Editing a nanobody against a colicin D immunity protein

The starting design is a nanobody that sits against a mostly helical patch of its target, a colicin D immunity protein domain-containing protein from Pseudomonadota. None of these binders was made or assayed, so every structure and outcome here is a computed prediction.

Target sequence: MVRSELIYCIEQFLDKKDISKKNANNIEFLLENLELKQEFVDNIILMLASYAPGGGEYMYNEDQVANELKKLLKNL

Starting nanobody: QVQLVESGGGLVQAGGSLRLSCAASGFTSDPYAMAWFRRAPGKEREFVAAISSLGYYAYYADSVKGRFTISRDHAKNTVSLQMNSLRPEDTAVYYCAAEVPPSLDWDDEEAFDYWGQGTRVTVSA

Predicted starting complex, target first:
Amino acid sequence: MVRSELIYCIEQFLDKKDISKKNANNIEFLLENLELKQEFVDNIILMLASYAPGGGEYMYNEDQVANELKKLLKNL
Amino acid sequence: QVQLVESGGGLVQAGGSLRLSCAASGFTSDPYAMAWFRRAPGKEREFVAAISSLGYYAYYADSVKGRFTISRDHAKNTVSLQMNSLRPEDTAVYYCAAEVPPSLDWDDEEAFDYWGQGTRVTVSA
């Protein structure tokens, strides 16, 4: 399990130390590797895939992603 | 030099509470996680609780869930363990530990690079 690295990446995002697309992709990859079989996790993975810093017309922004990552941490 | 100094141990009756503190100094960068482990007489050291560097995530051994709370005070550079509803089987030396590079799992003592000297907690029946 890569829990330590996953939590590190999430914290960097939540504290706005690394809201890059690269970090979001790292979180997505690490979360997929845990193979959690829960719908809310699948929804977070999809949100991370449609993320861009600052958002956009078809993209989630960092605040939307942060809110879901906080919920994820409460359920780990 | 990295230093972890525990305090707050003592003698308490069953059902009572204690708050342990761990003062951390000498780190060039924040540890990835800080944890409490304990060693009861005649037993191996076992995981109690861990908290992530920024405090967004905490993890507990099943035996202490709901009774113990780990927390971090960034202003004082300390990690605390609030222990409620104490039982005689909680009697142990409690150690503070820190993980500098990330590792696999926080309930494995090999994940932690730095250790304090420990503080003794005795819970009388």

Residues are numbered sequentially along each chain, not by an antibody scheme. The nanobody's CDR2 loop gathers around the target's E11, hydrogen bonding to it through S52 and the backbone of L54, G55 and Y56. Next door, Y57 lies against the target's I7, L73 and L76. In CDR1, Y32 rests on the target's Y8, while in CDR3, E99 and P102 meet the target's S4 and W106 covers its I7. Every edit is to the nanobody, and each mutant is compared with the best design so far, called the reference.

1. What happens with S53R, which replaces a CDR2 serine that only grazes the target's E11? The mutant ranks better and becomes the reference. R53 forms a salt bridge with the target's D15 and hydrogen bonds with its E11 and Q12. Nearby contacts shift, and the binder's Y56 gives up its own bond to D15. Arginine's reach and charge probably gain enough to offset sitting near the target's positive K17.

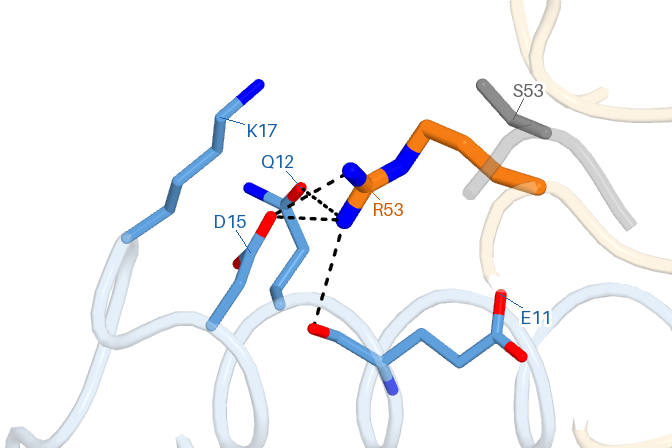
S53R, with the old side chain in gray, the new one in orange, and target residues E11, Q12, D15 and K17 in blue. Here and below, any dashes link polar atoms that lie close in one sampled model; only those that persist from model to model count as bonds in the text.

2. Does P101G matter, at a CDR3 proline with no lasting target contact? Predicted binding is essentially unchanged, and the reference keeps its proline. Glycine makes no steady contact either, and the binder's D105 leaves the target's V2 at no apparent cost.

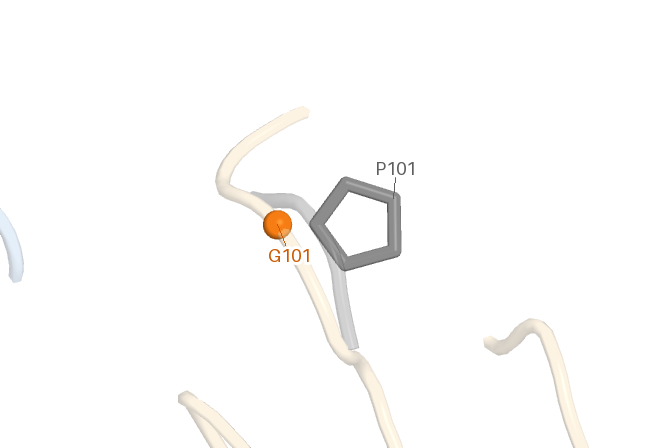
P101G, with no target residue near enough to draw.

3. How do Y57P in CDR2 and P102L and D105S in CDR3 fare together? In the reference, Y57 lies on the target's I7 and L76, P102 on its Y8, and D105 on its V2. The mutant ranks far worse. It has no reliable placement on the target, so new contacts cannot be read. Trading an aromatic ring for a backbone-constraining proline could disrupt CDR2, though any of the edits may contribute.

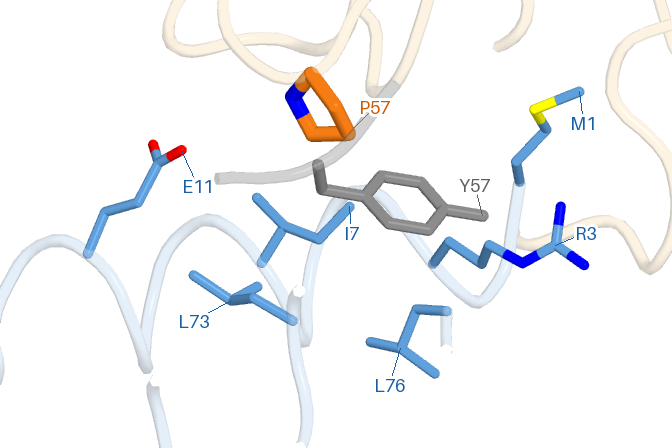
Y57P with target residues M1, R3, I7, E11, L73 and L76.

4. What about G55K, P102L and S103L? G55 in CDR2 and S103 in CDR3 just brush the target's E11 and S4, respectively, while P102 rests on its Y8. A much weaker binder is expected, and its position is uncertain. All three side chains grow, so crowding is plausible, but no single edit can be blamed.

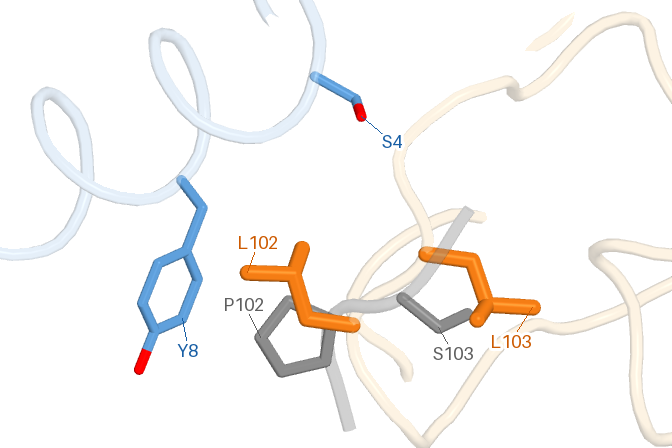
S103L and P102L with target residues S4 and Y8.

5. What does R53K do, keeping the positive charge where arginine engages the target's E11, Q12 and D15? It is predicted to diminish binding. Lysine retains the bond from its own backbone to E11 and stays near the target's K17, but loses the salt bridge and the other hydrogen bonds. Charge alone seems insufficient: arginine's broad, branched tip can serve several partners at once.

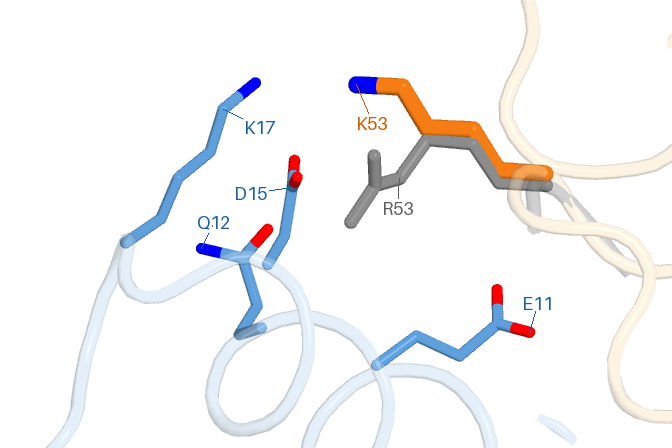
R53K with target residues E11, Q12, D15 and K17.

6. How does Y57Q fare, changing only the tyrosine that lies against the target's I7 and L76? It ranks far below the reference, with no dependable binding arrangement. Polar glutamine is probably a poor substitute for a broad ring over these hydrophobic side chains.

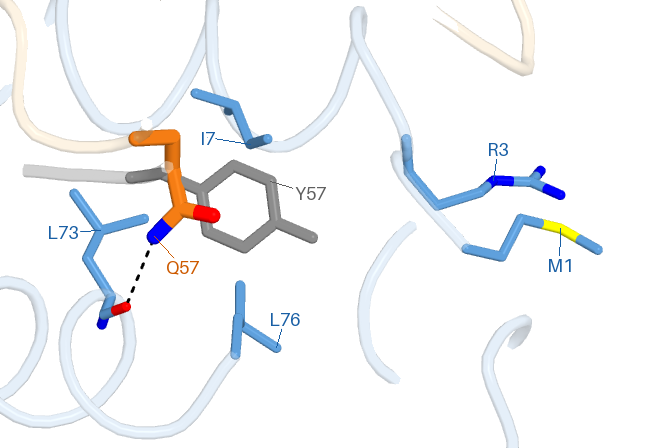
Y57Q with target residues M1, R3, I7, L73 and L76.

7. What comes of pairing Y32S in CDR1 with L104I in CDR3? Y32 leans on the target's Y8 and bonds to the backbone of its S4 and Y8, while L104 skims S4. The pair is predicted to boost binding, and both edits carry forward. S32 still contacts Y8, I104 lightly meets the target's M1, R3 and S4, and the binder's E99 and W106 gain hydrogen bonds to S4. A smaller residue at 32 may let CDR3 settle better, although this mutant cannot separate the edits.

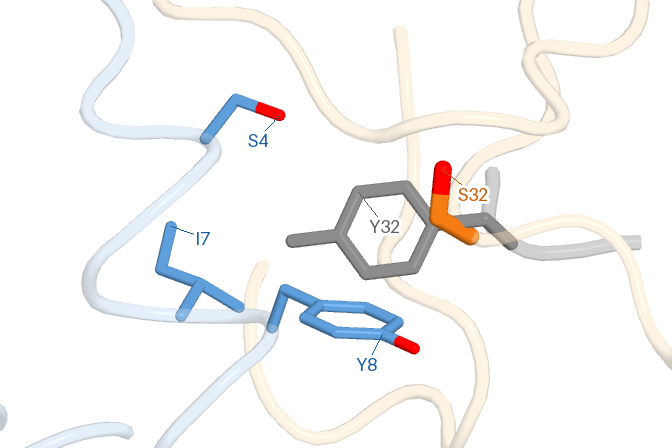
Y32S with target residues S4, I7 and Y8.

8. What if CDR2 takes G55A and Y57M, where glycine grazes the target's E11 and tyrosine covers its I7 and L76? The mutant ranks worse. A55 remains marginal, and M57 contacts the target's I7 and L73 instead of I7 and L76. Methionine keeps the site hydrophobic but may fill it less well than a ring, or alanine may strain the loop.

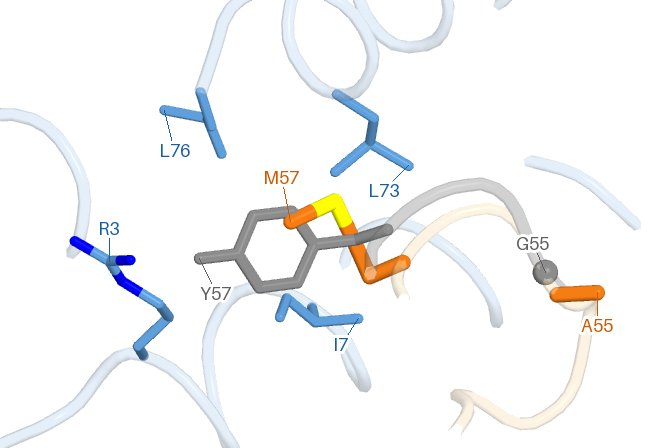
Y57M and G55A with target residues R3, I7, L73 and L76.

9. How do the neighboring edits R53T and L54Y play out? R53 bonds with the target's E11, Q12 and D15, and L54 nestles against E11 and D15 while its backbone bonds to E11. Predicted binding falls sharply, leaving no trustworthy placement. Threonine is probably too short to replace arginine's network, and tyrosine's bulk may add to the problem.

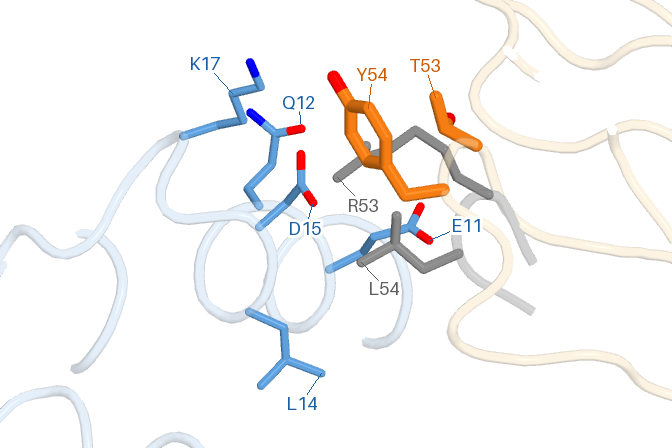
L54Y and R53T with target residues E11, Q12, L14, D15 and K17.

10. What about R53N with W106S, changing that same arginine and the CDR3 tryptophan that touches the target's I7 and bonds to its S4? This is expected to be a far weaker binder, and how it would sit is unclear. Shortening both side chains likely loosens both loops at once.

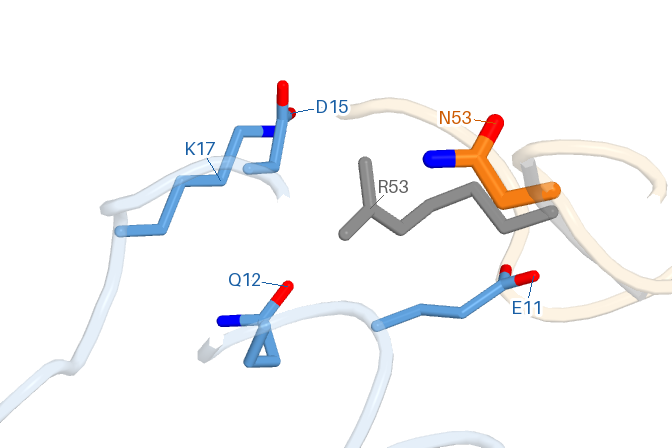
R53N with target residues E11, Q12, D15 and K17.

11. What happens when R53S and I104L restore starting residues and A111N joins them? R53 holds the target's E11, Q12 and D15, I104 brushes its N-terminal end, and A111 in CDR3 has no steady partner. The mutant ranks far worse. L104 gains a backbone-to-backbone bond with the target's S4 and N111 stays unengaged, while S53 keeps only its backbone bond to E11. Losing arginine's network is the likeliest cause, though it is not isolated here.

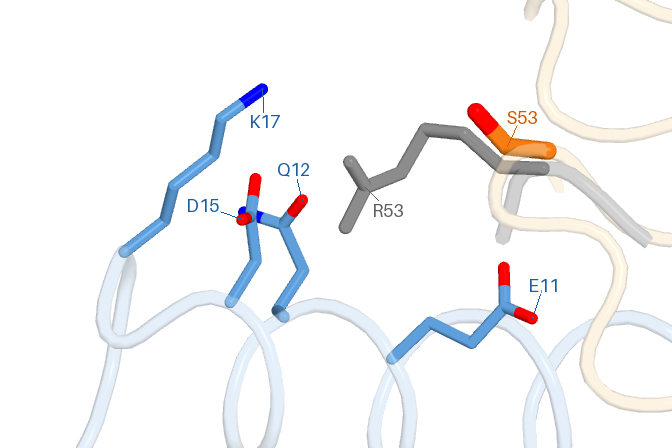
R53S with target residues E11, Q12, D15 and K17.

12. What is the effect of S52A, which removes a CDR2 hydroxyl bonded to the target's E11? A weaker binder is expected. Alanine only skims the target's I7 and E11, and the binder's R53 and Y56 also lose hydrogen bonding to E11, partly in the case of R53. The serine appears to help align the whole loop around that glutamate.

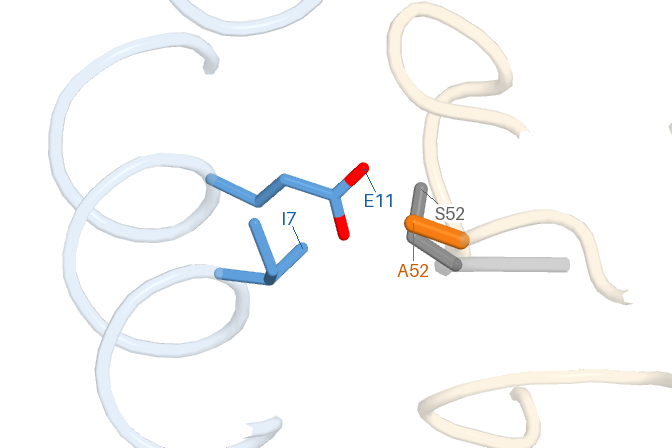
S52A with target residues I7 and E11.

13. How does CDR3 respond to E99V, I104F and W106Y? E99 and W106 hydrogen bond to the target's S4, W106 also covers its I7, and I104 grazes its M1, R3 and S4. The mutant ranks better, so all three edits enter the reference. V99 has no steady contact, but F104 and Y106 press against S4, and the backbones of F104 and P102 bond to it. In CDR1, D30 gains a salt bridge with the target's K17, while S32 slips off its Y8. The loop may fit more snugly around S4, but the credit belongs to the set.

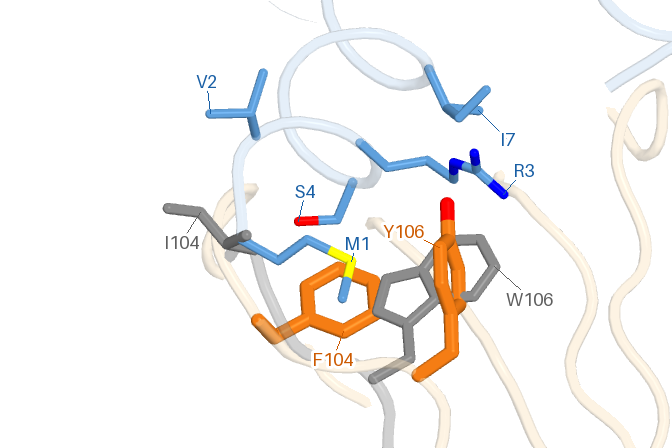
W106Y and I104F with target residues M1, V2, R3, S4 and I7.

14. With S32 now hardly reaching the target's Y8, what does S32Y do? Restoring tyrosine is predicted to diminish binding. Yet Y32 both rests on Y8 and hydrogen bonds to it, and the binder's Y106 gains contact with the target's I7. The contacts do not explain the result, though it agrees with the gain when serine first arrived.

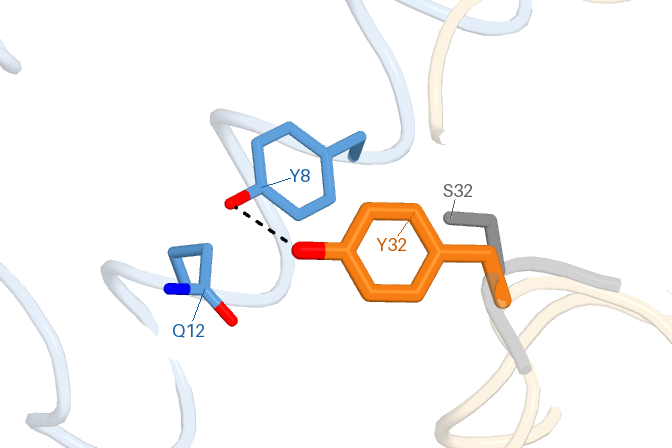
S32Y with target residues Y8 and Q12.

15. What does P102L do alone? This CDR3 proline sits on the target's Y8, and its backbone bonds to the target's S4 and E5. The mutant ranks worse. Leucine keeps the S4 and Y8 contacts but loses E5. Farther off, the binder's D30 loses its salt bridge and R53 its bonds to the target's E11. Proline's rigidity may therefore help set how the whole nanobody sits.

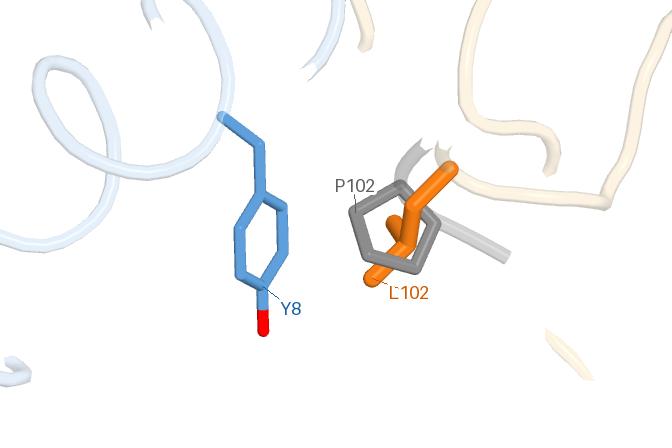
P102L with target residue Y8.

16. What if R53S and Y106W bring back starting residues, where arginine bonds with the target's E11, Q12 and D15 and tyrosine rests on its S4? Binding is predicted to drop steeply. W106 still meets S4, though the binder's P102 loses its bond there, and S53 retains just the backbone bond to E11. The missing arginine is again the main suspect, with a possible contribution from tryptophan.

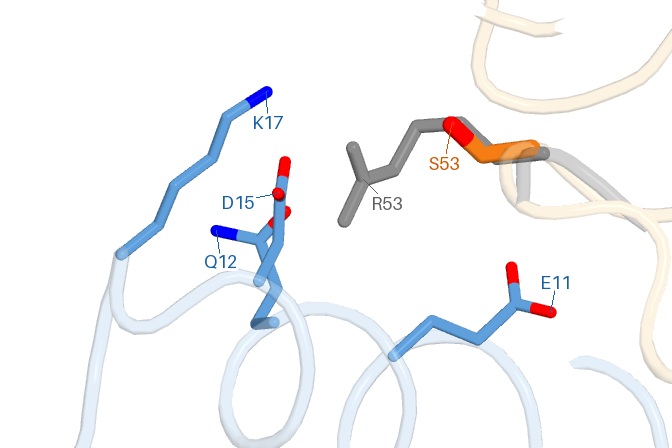
R53S with target residues E11, Q12, D15 and K17.

17. How do Y57T, D105T and Y106R fare? Y57 covers the target's I7 and L76, D105 touches its M1, and Y106 its S4. The mutant ranks far lower and cannot be placed with confidence. Losing the ring at 57 could be enough, as Y57Q suggests, so the effects of the CDR3 edits remain unknown.

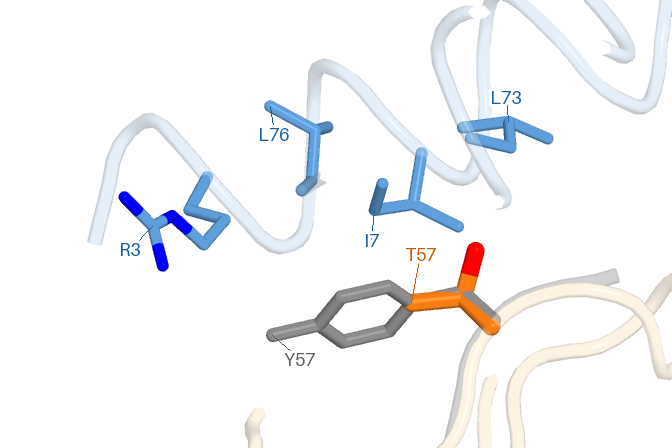
Y57T, laid onto the earlier design's pose, with target residues R3, I7, L73 and L76.

18. What follows from S32D, S52D and F104L? S32 brushes the target's Y8, S52 bonds to its E11, and F104 lies against its S4 with a backbone bond there. A much weaker binder is expected, with no reliable bound structure. Aspartate at 52 would plausibly repel E11, although the other edits may also cost something.

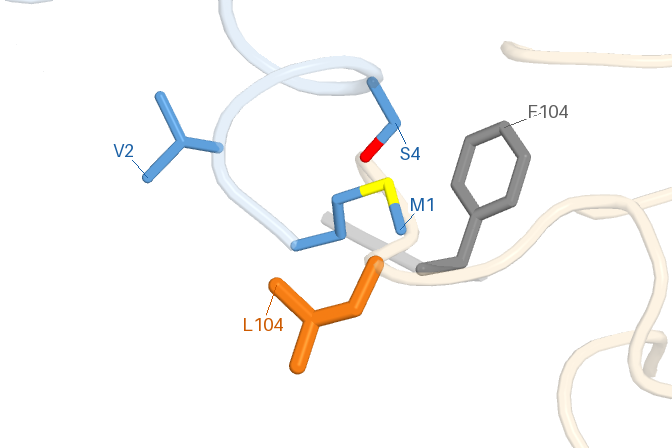
F104L, laid onto the earlier design's pose, with target residues M1, V2 and S4.

The best design overall is mutant 13, which differs from the start by Y32S, S53R, E99V, L104F and W106Y. It ranks far better than the starting nanobody, and its predicted interface is moderately confident.

Final nanobody: QVQLVESGGGLVQAGGSLRLSCAASGFTSDPSAMAWFRRAPGKEREFVAAISRLGYYAYYADSVKGRFTISRDHAKNTVSLQMNSLRPEDTAVYYCAAVVPPSFDYDDEEAFDYWGQGTRVTVSA

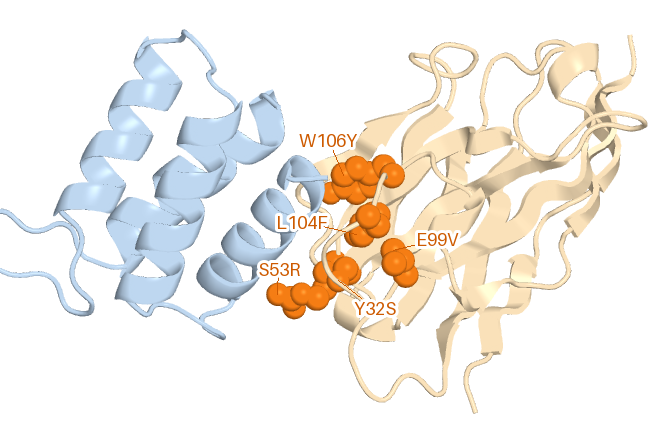
The final complex, with the target in pale blue, the binder in pale orange, and side chains that differ from the start as orange spheres.

So what does this target want? The predictions favor a CDR2 that surrounds the target's E11 with hydrogen bonds, from a serine at binder position 52 and from the backbone at 53, 54 and 56. They favor arginine at 53, reaching the target's Q12 and D15, and tyrosine at 57 over its hydrophobic I7 and L76. In CDR3 they favor proline at 102 and, as a set with V99, aromatic F104 and Y106 around the target's S4. In CDR1, serine is preferred to tyrosine at 32, and D30 pairs with the target's K17.

The same predictions argue against replacing the binder's R53, even with lysine, removing the hydroxyl at 52, giving up the ring at 57, or putting leucine at 102. Extra contacts are no guarantee either: tyrosine at 32 touches the target more than serine does and still ranks worse.